The target was a membrane-binding protein from Flavobacterium.

Target sequence: MRNFLMIAVLMVTGLSFGQSKTPQLEEVNGMVKATYFYENGAVEQVGFFKNGLLEGKWVSYNADGSKQAIAEYENGKKVGKWFFWNNTSLNEVDYTENRIAMTKSWKSEAIANKN

Starting nanobody, numbered sequentially along the chain: EVQLVESGGGVVQPGGSLRLSCAASGFTFRRYVIYWYRQAAGIERELIAAIIFGPYTYYVDSVKGRFTISRDNSENTMYLQMNSLRAEDTGLYYCARLNFSFRYIGKGDDDYYSWGQGTLVTVSS

Here is the predicted structure of the unmutated complex.
């Protein structure tokens, strides 16, 4: 019965989270998980905040549900390996405290403008 | 364009109160995390409070219990209520918007925030 009511509450509130433009939030293990949506309701990006700052793994999606990027943050700073997908390639960038450590080059601006 | 305008700073005695405002324009306010930072003379800016889309707040230990962050999405405004002010609270107070732009590779890594101009708070007897 509670599960049915929770589903009905979402339907009764009417408009989807995509129309509100406000990310969906939930508290998970001392962090806040945030899910952003496109206007059509598809997941745009999802990740975590800790102590108000970007933390851990963040994933962004194209409107069709395919992955666009995978990111990693620590205390609000870009860290670790980042992955960017486009129609023609996958790019990997290593970050150390917001700075690009790996020298892999990529023409993402041209591809982003053409998509 | 993104604009953040702080106001409400001034001179106050220790133990006094001030309420800062951060008025925002040029973006969908409710989609962004907004921060309060402060900068004392000779020191780097420090994060003092954050509000994440509503009830989730964070405060640095030195202001917990004295400062309250809030936001009004209908007015596109964030507030900082500062009570029991101390001399060490003196500084320039900035609001900042977290820019959320990891879709693109390259330059922009250093510009994670859009900043206001700051409002000066002076706590002196």
């Amino acid at each position: 019965m509670r599960n049915f009511l929770m589903i009905a509450v979402l339907m009764v509130t009417g408009l989807s989270f995509g129309q509100s433009k406000t990310p969906q939030l939930e508290e998970v293990n001392g962090m806040v998980k945030a899910t952003y949506f496109y206007e059509n309701g598809a997941v745009e990006q999802v990740g975590f905040f800790k102590n108000g700052l970007l933390e851990g793994k963040w994933v962004s999606y194209n409107a069709d549900g395919s992955k666009q990027a995978i990111a990693e943050y620590e205390n609000g700073k870009k860290v670790g390996k980042w992955f960017f997908w486009n129609n023609t390639s996958l790019n990997e960038v290593d970050y150390t405290e917001n700075r690009i450590a790996m020298t892999k080059s990529w023409k993402s601006e041209a591809i982003a403008n053409k998509n | 364009e993104v604009q953040l305008v702080e106001s409400g700073g001034g001179v106050v005695q220790p133990g006094g109160s001030l309420r800062l405002s951060c008025a925002a324009s040029g973006f969908t306010f409710r989609r962004y995390v907004i921060y309060w930072y402060r900068q004392a003379a000779g020191i780097e800016r420090e994060l003092i409070a954050a509000i994440i889309f509503g009830p989730y707040t964070y405060y640095v230990d030195s202001v917990k219990g004295r400062f309250t962050i809030s936001r009004d999405n209908s007015e596109n405004t964030m507030y900082l209520q500062m009570n029991s002010l101390r001399a060490e609270d003196t500084g320039l107070y900035y609001c900042a918007r977290l820019n959320f732009s990891f879709r693109y590779i390259g330059k922009g890594d250093d510009d994670y925030y859009s900043w206001g101009q700051g409002t000066l708070v002076t706590v002196s007897s």

Every structure here, and every gain, loss or tie, was estimated by computation rather than measured.

## Variant 1

Tyr56Asn reduced predicted binding relative to the starting design, which remained the reference. In the binder's CDR2, the tyrosine had rested against target Leu25, Glu27 and Val32, whereas asparagine only grazed Val32. The short, polar side chain probably could not cover this partly hydrophobic strand surface.

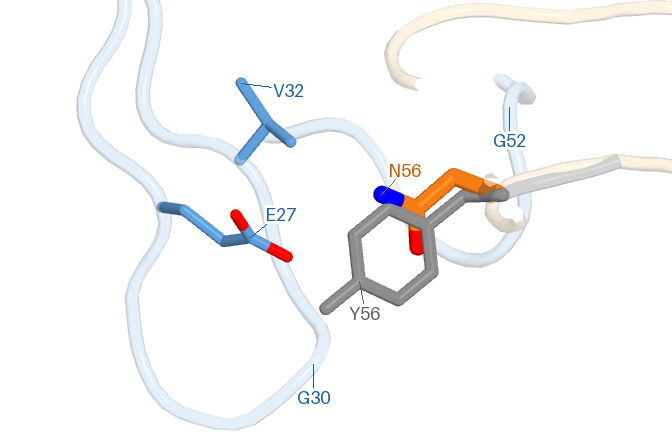
Tyr56Asn near target Glu27 and Val32, with the old binder overlaid on the new pose (old side chain gray, new orange, target residues blue). Throughout, dashed lines are the polar contacts of just the one model drawn; only those that persist from model to model count as bonds in the text.

## Variant 2

Tyr58Lys with Phe100Ile came out behind in the prediction. Lys58 still met target Asn51, but in CDR3, Ile100 kept only target Gln45 and lost Leu54 and Trp58. Isoleucine branches near the backbone and may have lacked the reach for that hydrophobic pair, although neither change was tested alone.

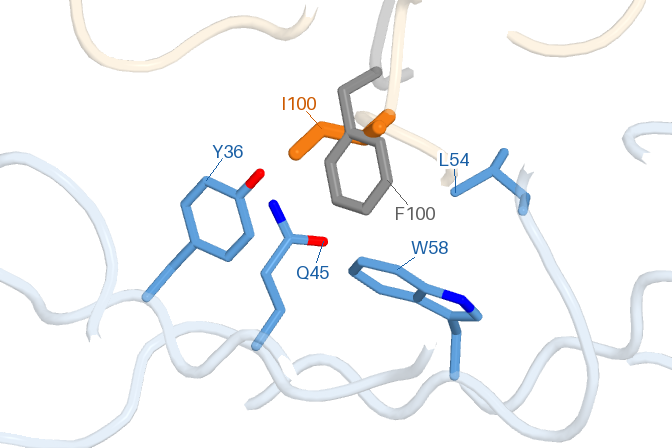
Phe100Ile with target Tyr36, Gln45, Leu54 and Trp58.

## Variant 3

Phe100Leu with Phe102Leu left predicted binding about unchanged, and the reference stood. Leu100 kept the ring's partners and added target Tyr36. Leu102 held target Trp58, Ser60 and Trp82, but exchanged Gln45, Ala69 and Ala71 for Tyr73. Both sites seemed to accept leucine, though a gain could have masked a loss.

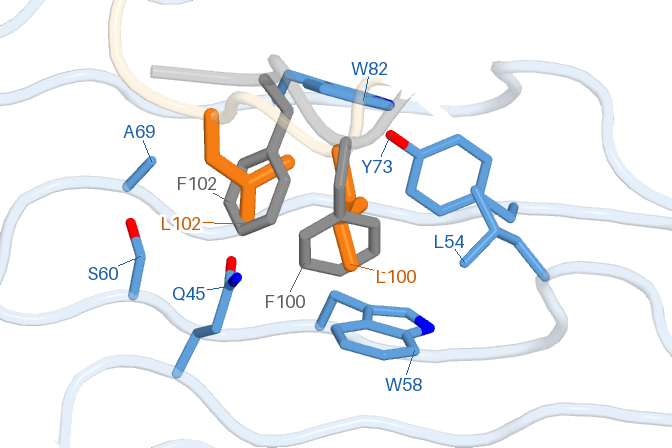
Phe100Leu and Phe102Leu among target Gln45, Leu54, Trp58, Tyr73 and Trp82.

## Variant 4

Tyr112Thr came out roughly level in the prediction and was not kept. The CDR3 tyrosine had lain against target Tyr73, Lys78 and Asn98, hydrogen bonding to the last; threonine made only glancing contacts. Binder Asp109 also lost its salt bridge to target Lys78, suggesting that these interactions added little overall.

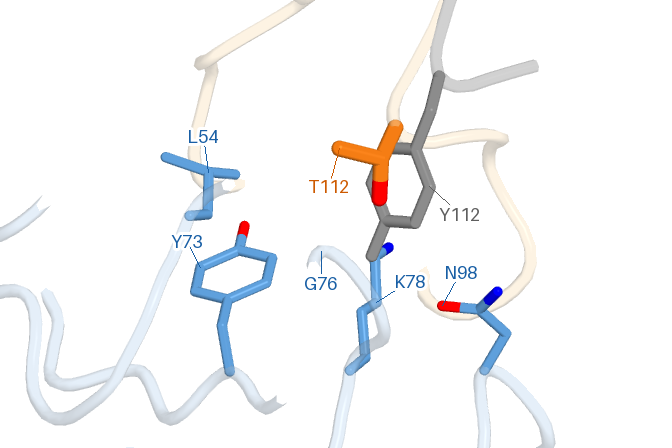
Tyr112Thr beside target Tyr73, Lys78 and Asn98.

## Variant 5

With Tyr35Phe and Arg103Ile, predicted binding was greatly reduced. In the reference, Tyr35 of CDR1 hydrogen bonded to the backbone of target Gly52, and Arg103 of CDR3 formed a salt bridge with target Glu44. Neither replacement side chain could make such bonds, but the variant could not be placed reliably, so the cause stayed uncertain.

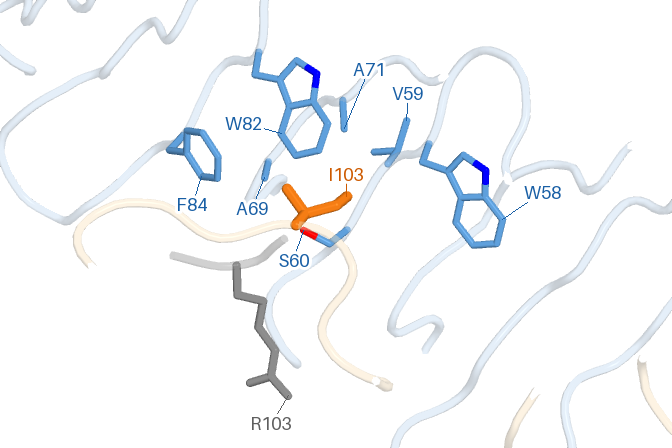
Arg103Ile with target Trp58, Ser60, Trp82 and Phe84.

## Variant 6

Arg30Tyr, Tyr58Leu and Tyr112Phe together fell far behind in the prediction. Binder position 30 moved from target Lys21 to Thr22, and Leu58 still touched target Asn51. Phe112 lay against target Leu54, Tyr73, Gly76 and Lys78 but lacked the hydroxyl to bond with Asn98. Threonine had lost that bond harmlessly, so these contacts did not readily explain the drop.

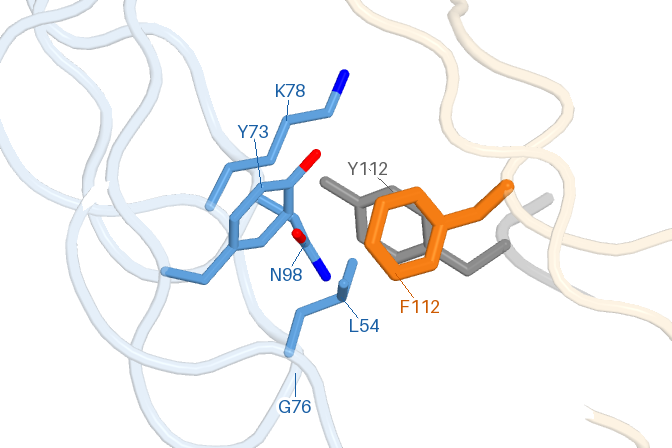
Tyr112Phe near target Leu54, Tyr73, Lys78 and Asn98.

## Variant 7

Combining Arg31Tyr, Phe53Asn and Tyr56Val sharply reduced predicted binding and gave no trustworthy pose. The changes removed the charge that paired binder Arg31 with target Glu44, along with two CDR2 rings that had covered target Leu25 and its surroundings. Any of these losses could have contributed.

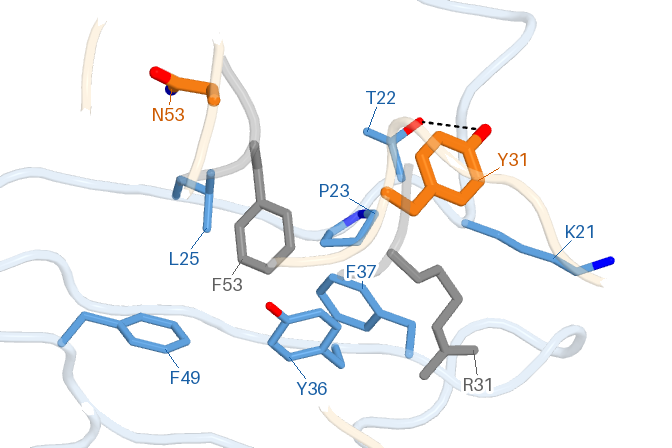
Arg31Tyr and Phe53Asn with target Lys21, Pro23, Leu25, Tyr36 and Phe49.

## Variant 8

Ser101Tyr made little difference to predicted binding and was not adopted. Neither residue at this CDR3 position touched the target consistently, so the added ring apparently found nothing to cover. The salt bridge from binder Asp109 to target Lys78 again vanished without evident cost.

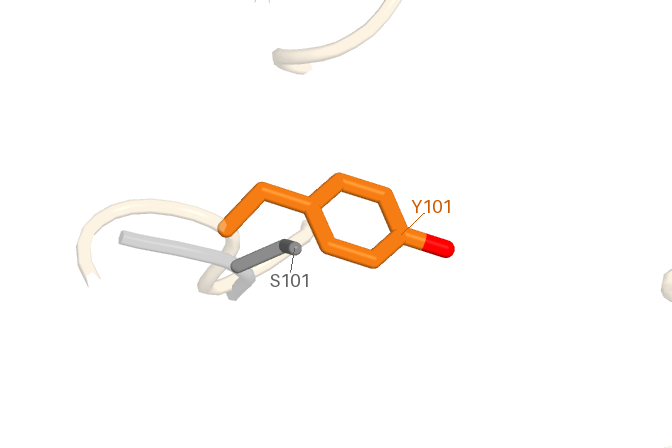
Ser101Tyr, with no target residue near enough to show.

## Variant 9

The prediction put Tyr35Phe, Tyr56Trp and Gly106Lys far behind the reference. No dependable structure emerged to show how the bulkier residues at 56 and 106 fitted. Both variants carrying Phe35 had now dropped steeply, hinting that the tyrosine's bond to target Gly52 mattered, though neither isolated it.

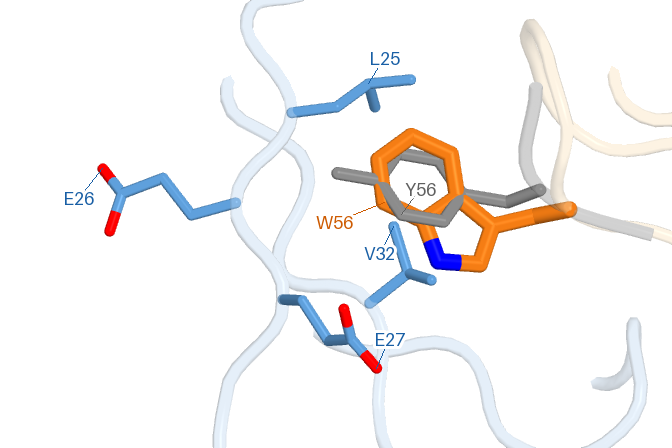
Tyr56Trp beside target Leu25, Glu26, Glu27 and Val32.

## Variant 10

Phe100Leu alone improved predicted binding, and this variant became the reference. Leucine retained target Gln45, Leu54 and Trp58 and added Tyr36. Elsewhere, the backbone of binder Gly106 gained a hydrogen bond to target Tyr95, while binder Asp109 lost its salt bridge.

Branching farther out than isoleucine, leucine may have fitted this largely hydrophobic site better. The result also suggested that Phe102Leu had cancelled a benefit in variant 3.

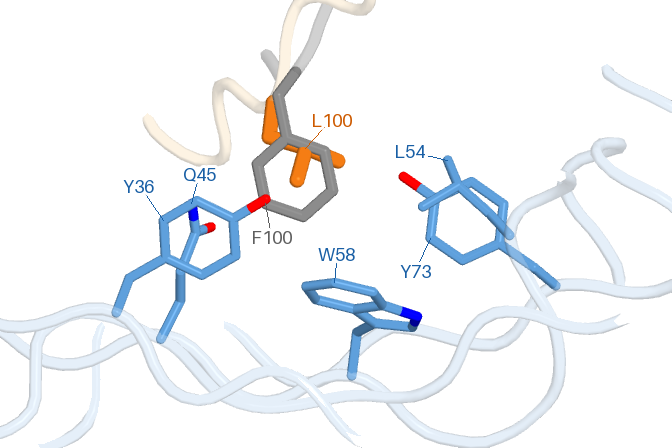
Phe100Leu among target Tyr36, Gln45, Leu54 and Trp58.

## Variant 11

Arg30Gln with Phe102Arg came out behind the new reference in the prediction. Position 30 only brushed the target before and after. Arg102 formed a salt bridge with target Glu44 but left the pocket lined by Trp58, Ala69, Ala71 and Trp82, and binder Ile105 and Gly106 lost contacts too. The new charge pair probably could not repay the lost hydrophobic burial.

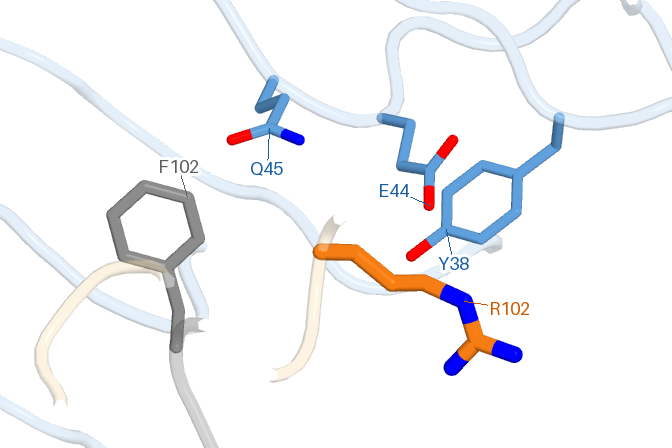
Phe102Arg near target Tyr38, Glu44 and Gln45, with the old binder overlaid on the new pose.

## Variant 12

Phe102Tyr and Ile105Arg came out ahead in the prediction, and both were carried forward. Tyr102 stayed in the pocket, trading target Gln45 and Trp58 for Phe84 and a hydrogen bond to Tyr73. Tyrosine plausibly suited the site by offering a ring with a polar tip.

Arg105 gave up isoleucine's contacts with target Phe84, Val93 and Ile100, and binder Gly106 lost its hydrogen bond. However, binder Tyr104 now covered target Phe84, Asn91 and Val93. The gain could have come from either change or from this reshuffling of CDR3 contacts.

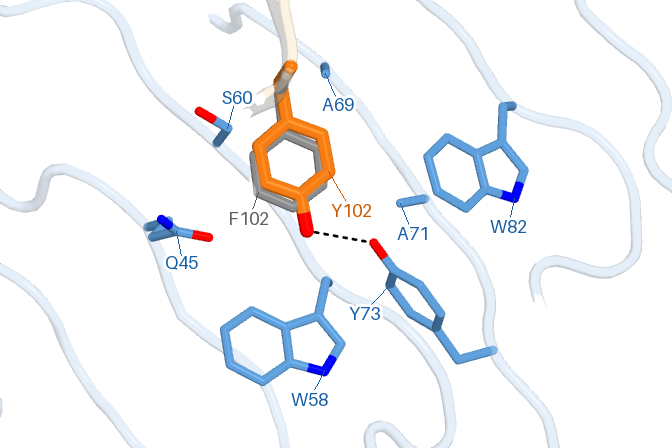
Phe102Tyr with target Ser60, Ala69, Ala71, Tyr73 and Trp82.

## Variant 13

With Leu100Phe, Tyr104Leu and Tyr112Arg, predicted binding improved, making this the reference. The restored Phe100 touched the same target residues as leucine, including Tyr36, while Leu104 only skimmed the patch around target Phe84. Arg112 kept the hydrogen bond that tyrosine had by then made to the backbone of target Gly76, and added one to Asn98.

Binder Asp111 gained a salt bridge with target Lys78, and binder Tyr102 switched its hydrogen bond from target Tyr73 to Gln45. This polar network may explain the gain, which did not establish that phenylalanine beat leucine at position 100.

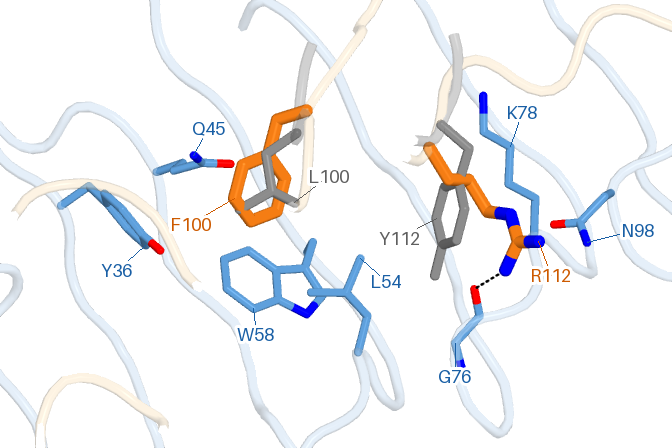
Leu100Phe and Tyr112Arg with target Tyr36, Trp58, Gly76, Lys78 and Asn98.

## Variant 14

Arg31Trp, Ile52Ala and Phe100Gln greatly reduced predicted binding, and the pose shifted. Trp31 lay against target Thr22, Pro23 and Leu25, but lost arginine's salt bridge to Glu44 and its hydrogen bonds to the Lys21 and Phe37 backbones. Ala52 no longer reached target Phe49, and Gln100 lost target Leu54 and Trp58. Polar anchoring and hydrophobic packing were disturbed together, so their shares could not be separated.

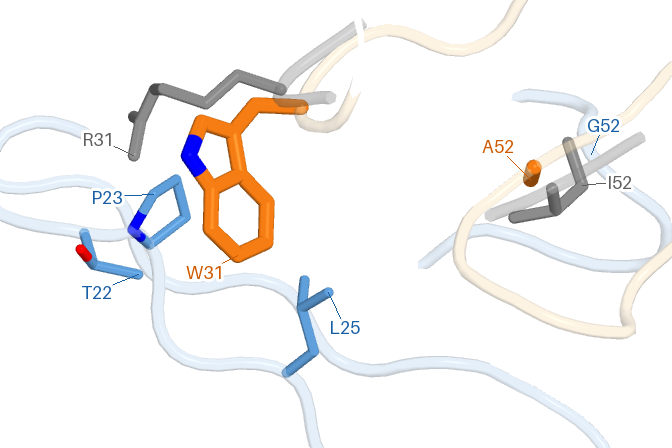
Arg31Trp and Ile52Ala near target Thr22, Pro23, Leu25 and Gly52, with the old binder overlaid on the new pose.

## Variant 15

Phe53Tyr with Arg103Leu landed far behind in the prediction. Tyr53 lost target Tyr36. Arg103 had only grazed target Phe84, but leucine settled against Gln45, Trp58, Ser60 and Ala71, in the pocket used by binder Tyr102. The binder moved, and its Arg31, Tyr35 and Ile52 each lost an interaction. A second hydrophobic residue competing for that pocket may have pulled the interface out of register.

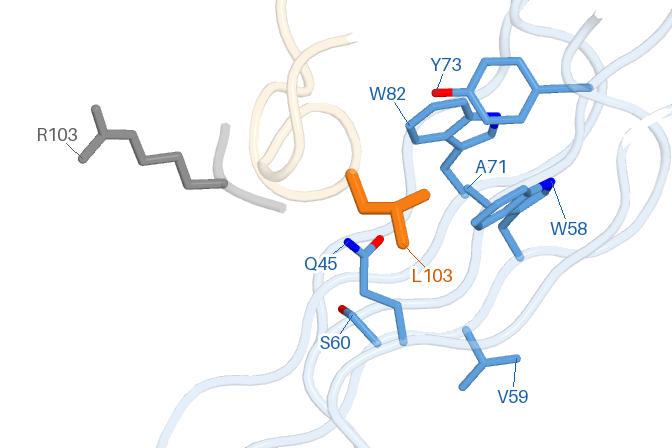
Arg103Leu among target Gln45, Trp58, Ser60 and Ala71, with the old binder overlaid on the new pose.

## Variant 16

For Arg31Tyr, Tyr58Gly and Leu104Val, predicted binding was much reduced, and the pose was too uncertain to interpret. Tyrosine could not replace arginine's charge opposite target Glu44, and glycine had no side chain to offer target Asn51. Each replacement of Arg31 so far had accompanied a large drop, though always alongside other changes.

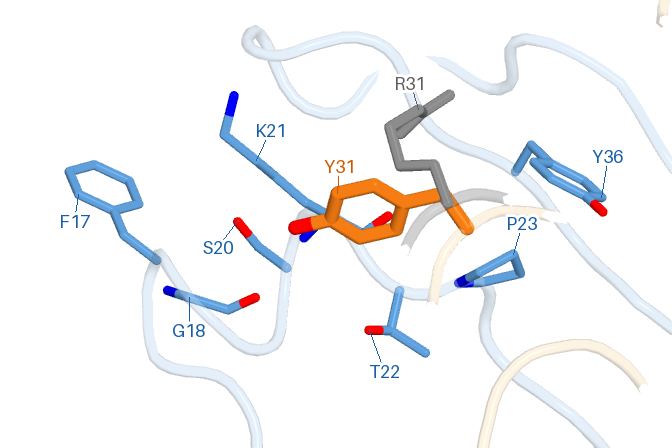
Arg31Tyr near target Lys21, Thr22, Pro23 and Tyr36, with the variant overlaid on the earlier design's pose.

## Variant 17

Phe53Tyr, Arg105Trp and Arg112Gln came out far behind in the prediction. Trp105 gained contacts with target Phe84, Val93 and Thr103. Gln112 kept the bond to target Gly76 but lost Lys78 and Asn98. Tyr53 again lost target Tyr36, and binder Tyr56 slipped off target Glu27. The added hydrophobic contact apparently did not offset these losses.

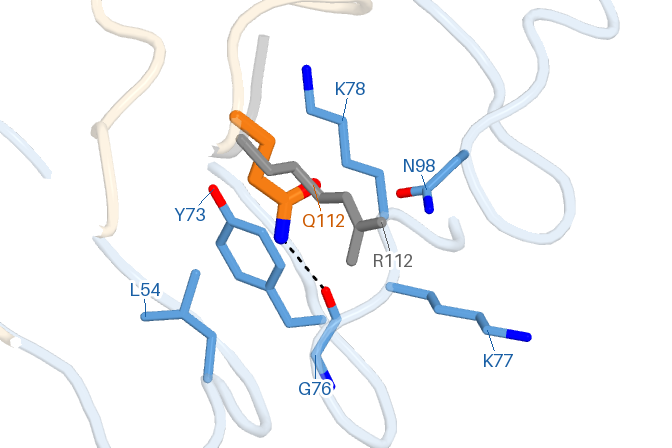
Arg112Gln beside target Gly76, Lys78 and Asn98.

## What the predictions favored

Variant 13 was the best design, far ahead of the start in predicted binding. It carried Phe102Tyr, Tyr104Leu, Ile105Arg and Tyr112Arg, all in CDR3, and its interface was modelled with confidence.

Final sequence: EVQLVESGGGVVQPGGSLRLSCAASGFTFRRYVIYWYRQAAGIERELIAAIIFGPYTYYVDSVKGRFTISRDNSENTMYLQMNSLRAEDTGLYYCARLNFSYRLRGKGDDDRYSWGQGTLVTVSS

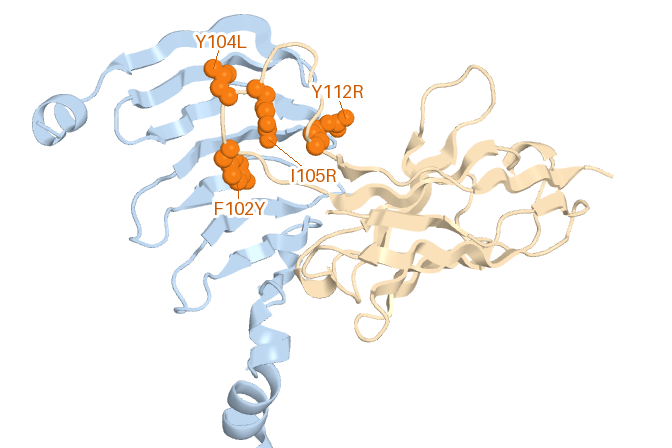
The final complex, with the target pale blue, the binder pale orange and side chains differing from the start as orange spheres.

In CDR3, the predictions favored leucine or phenylalanine at 100, against target Leu54 and Trp58, and an aromatic ring at 102, in the pocket by target Trp82. The best combination used Tyr102 there, with binder Asp111 and Arg112 bonding to target Lys78, Gly76 and Asn98.

In CDR1, they favored keeping Arg31 opposite target Glu44 and the Tyr35 hydroxyl at target Gly52. In CDR2, they favored bulky Ile52, Phe53 and Tyr56 over the surface formed by target Phe49, Tyr36, Leu25 and Val32, with Tyr58 against target Asn51.

The clearest thing to avoid was a small polar residue at binder position 56. Evidence from combined changes also argued against replacing Arg31 or Tyr35, and against tyrosine at 53, isoleucine or glutamine at 100, arginine at 102 and hydrophobic residues at 103.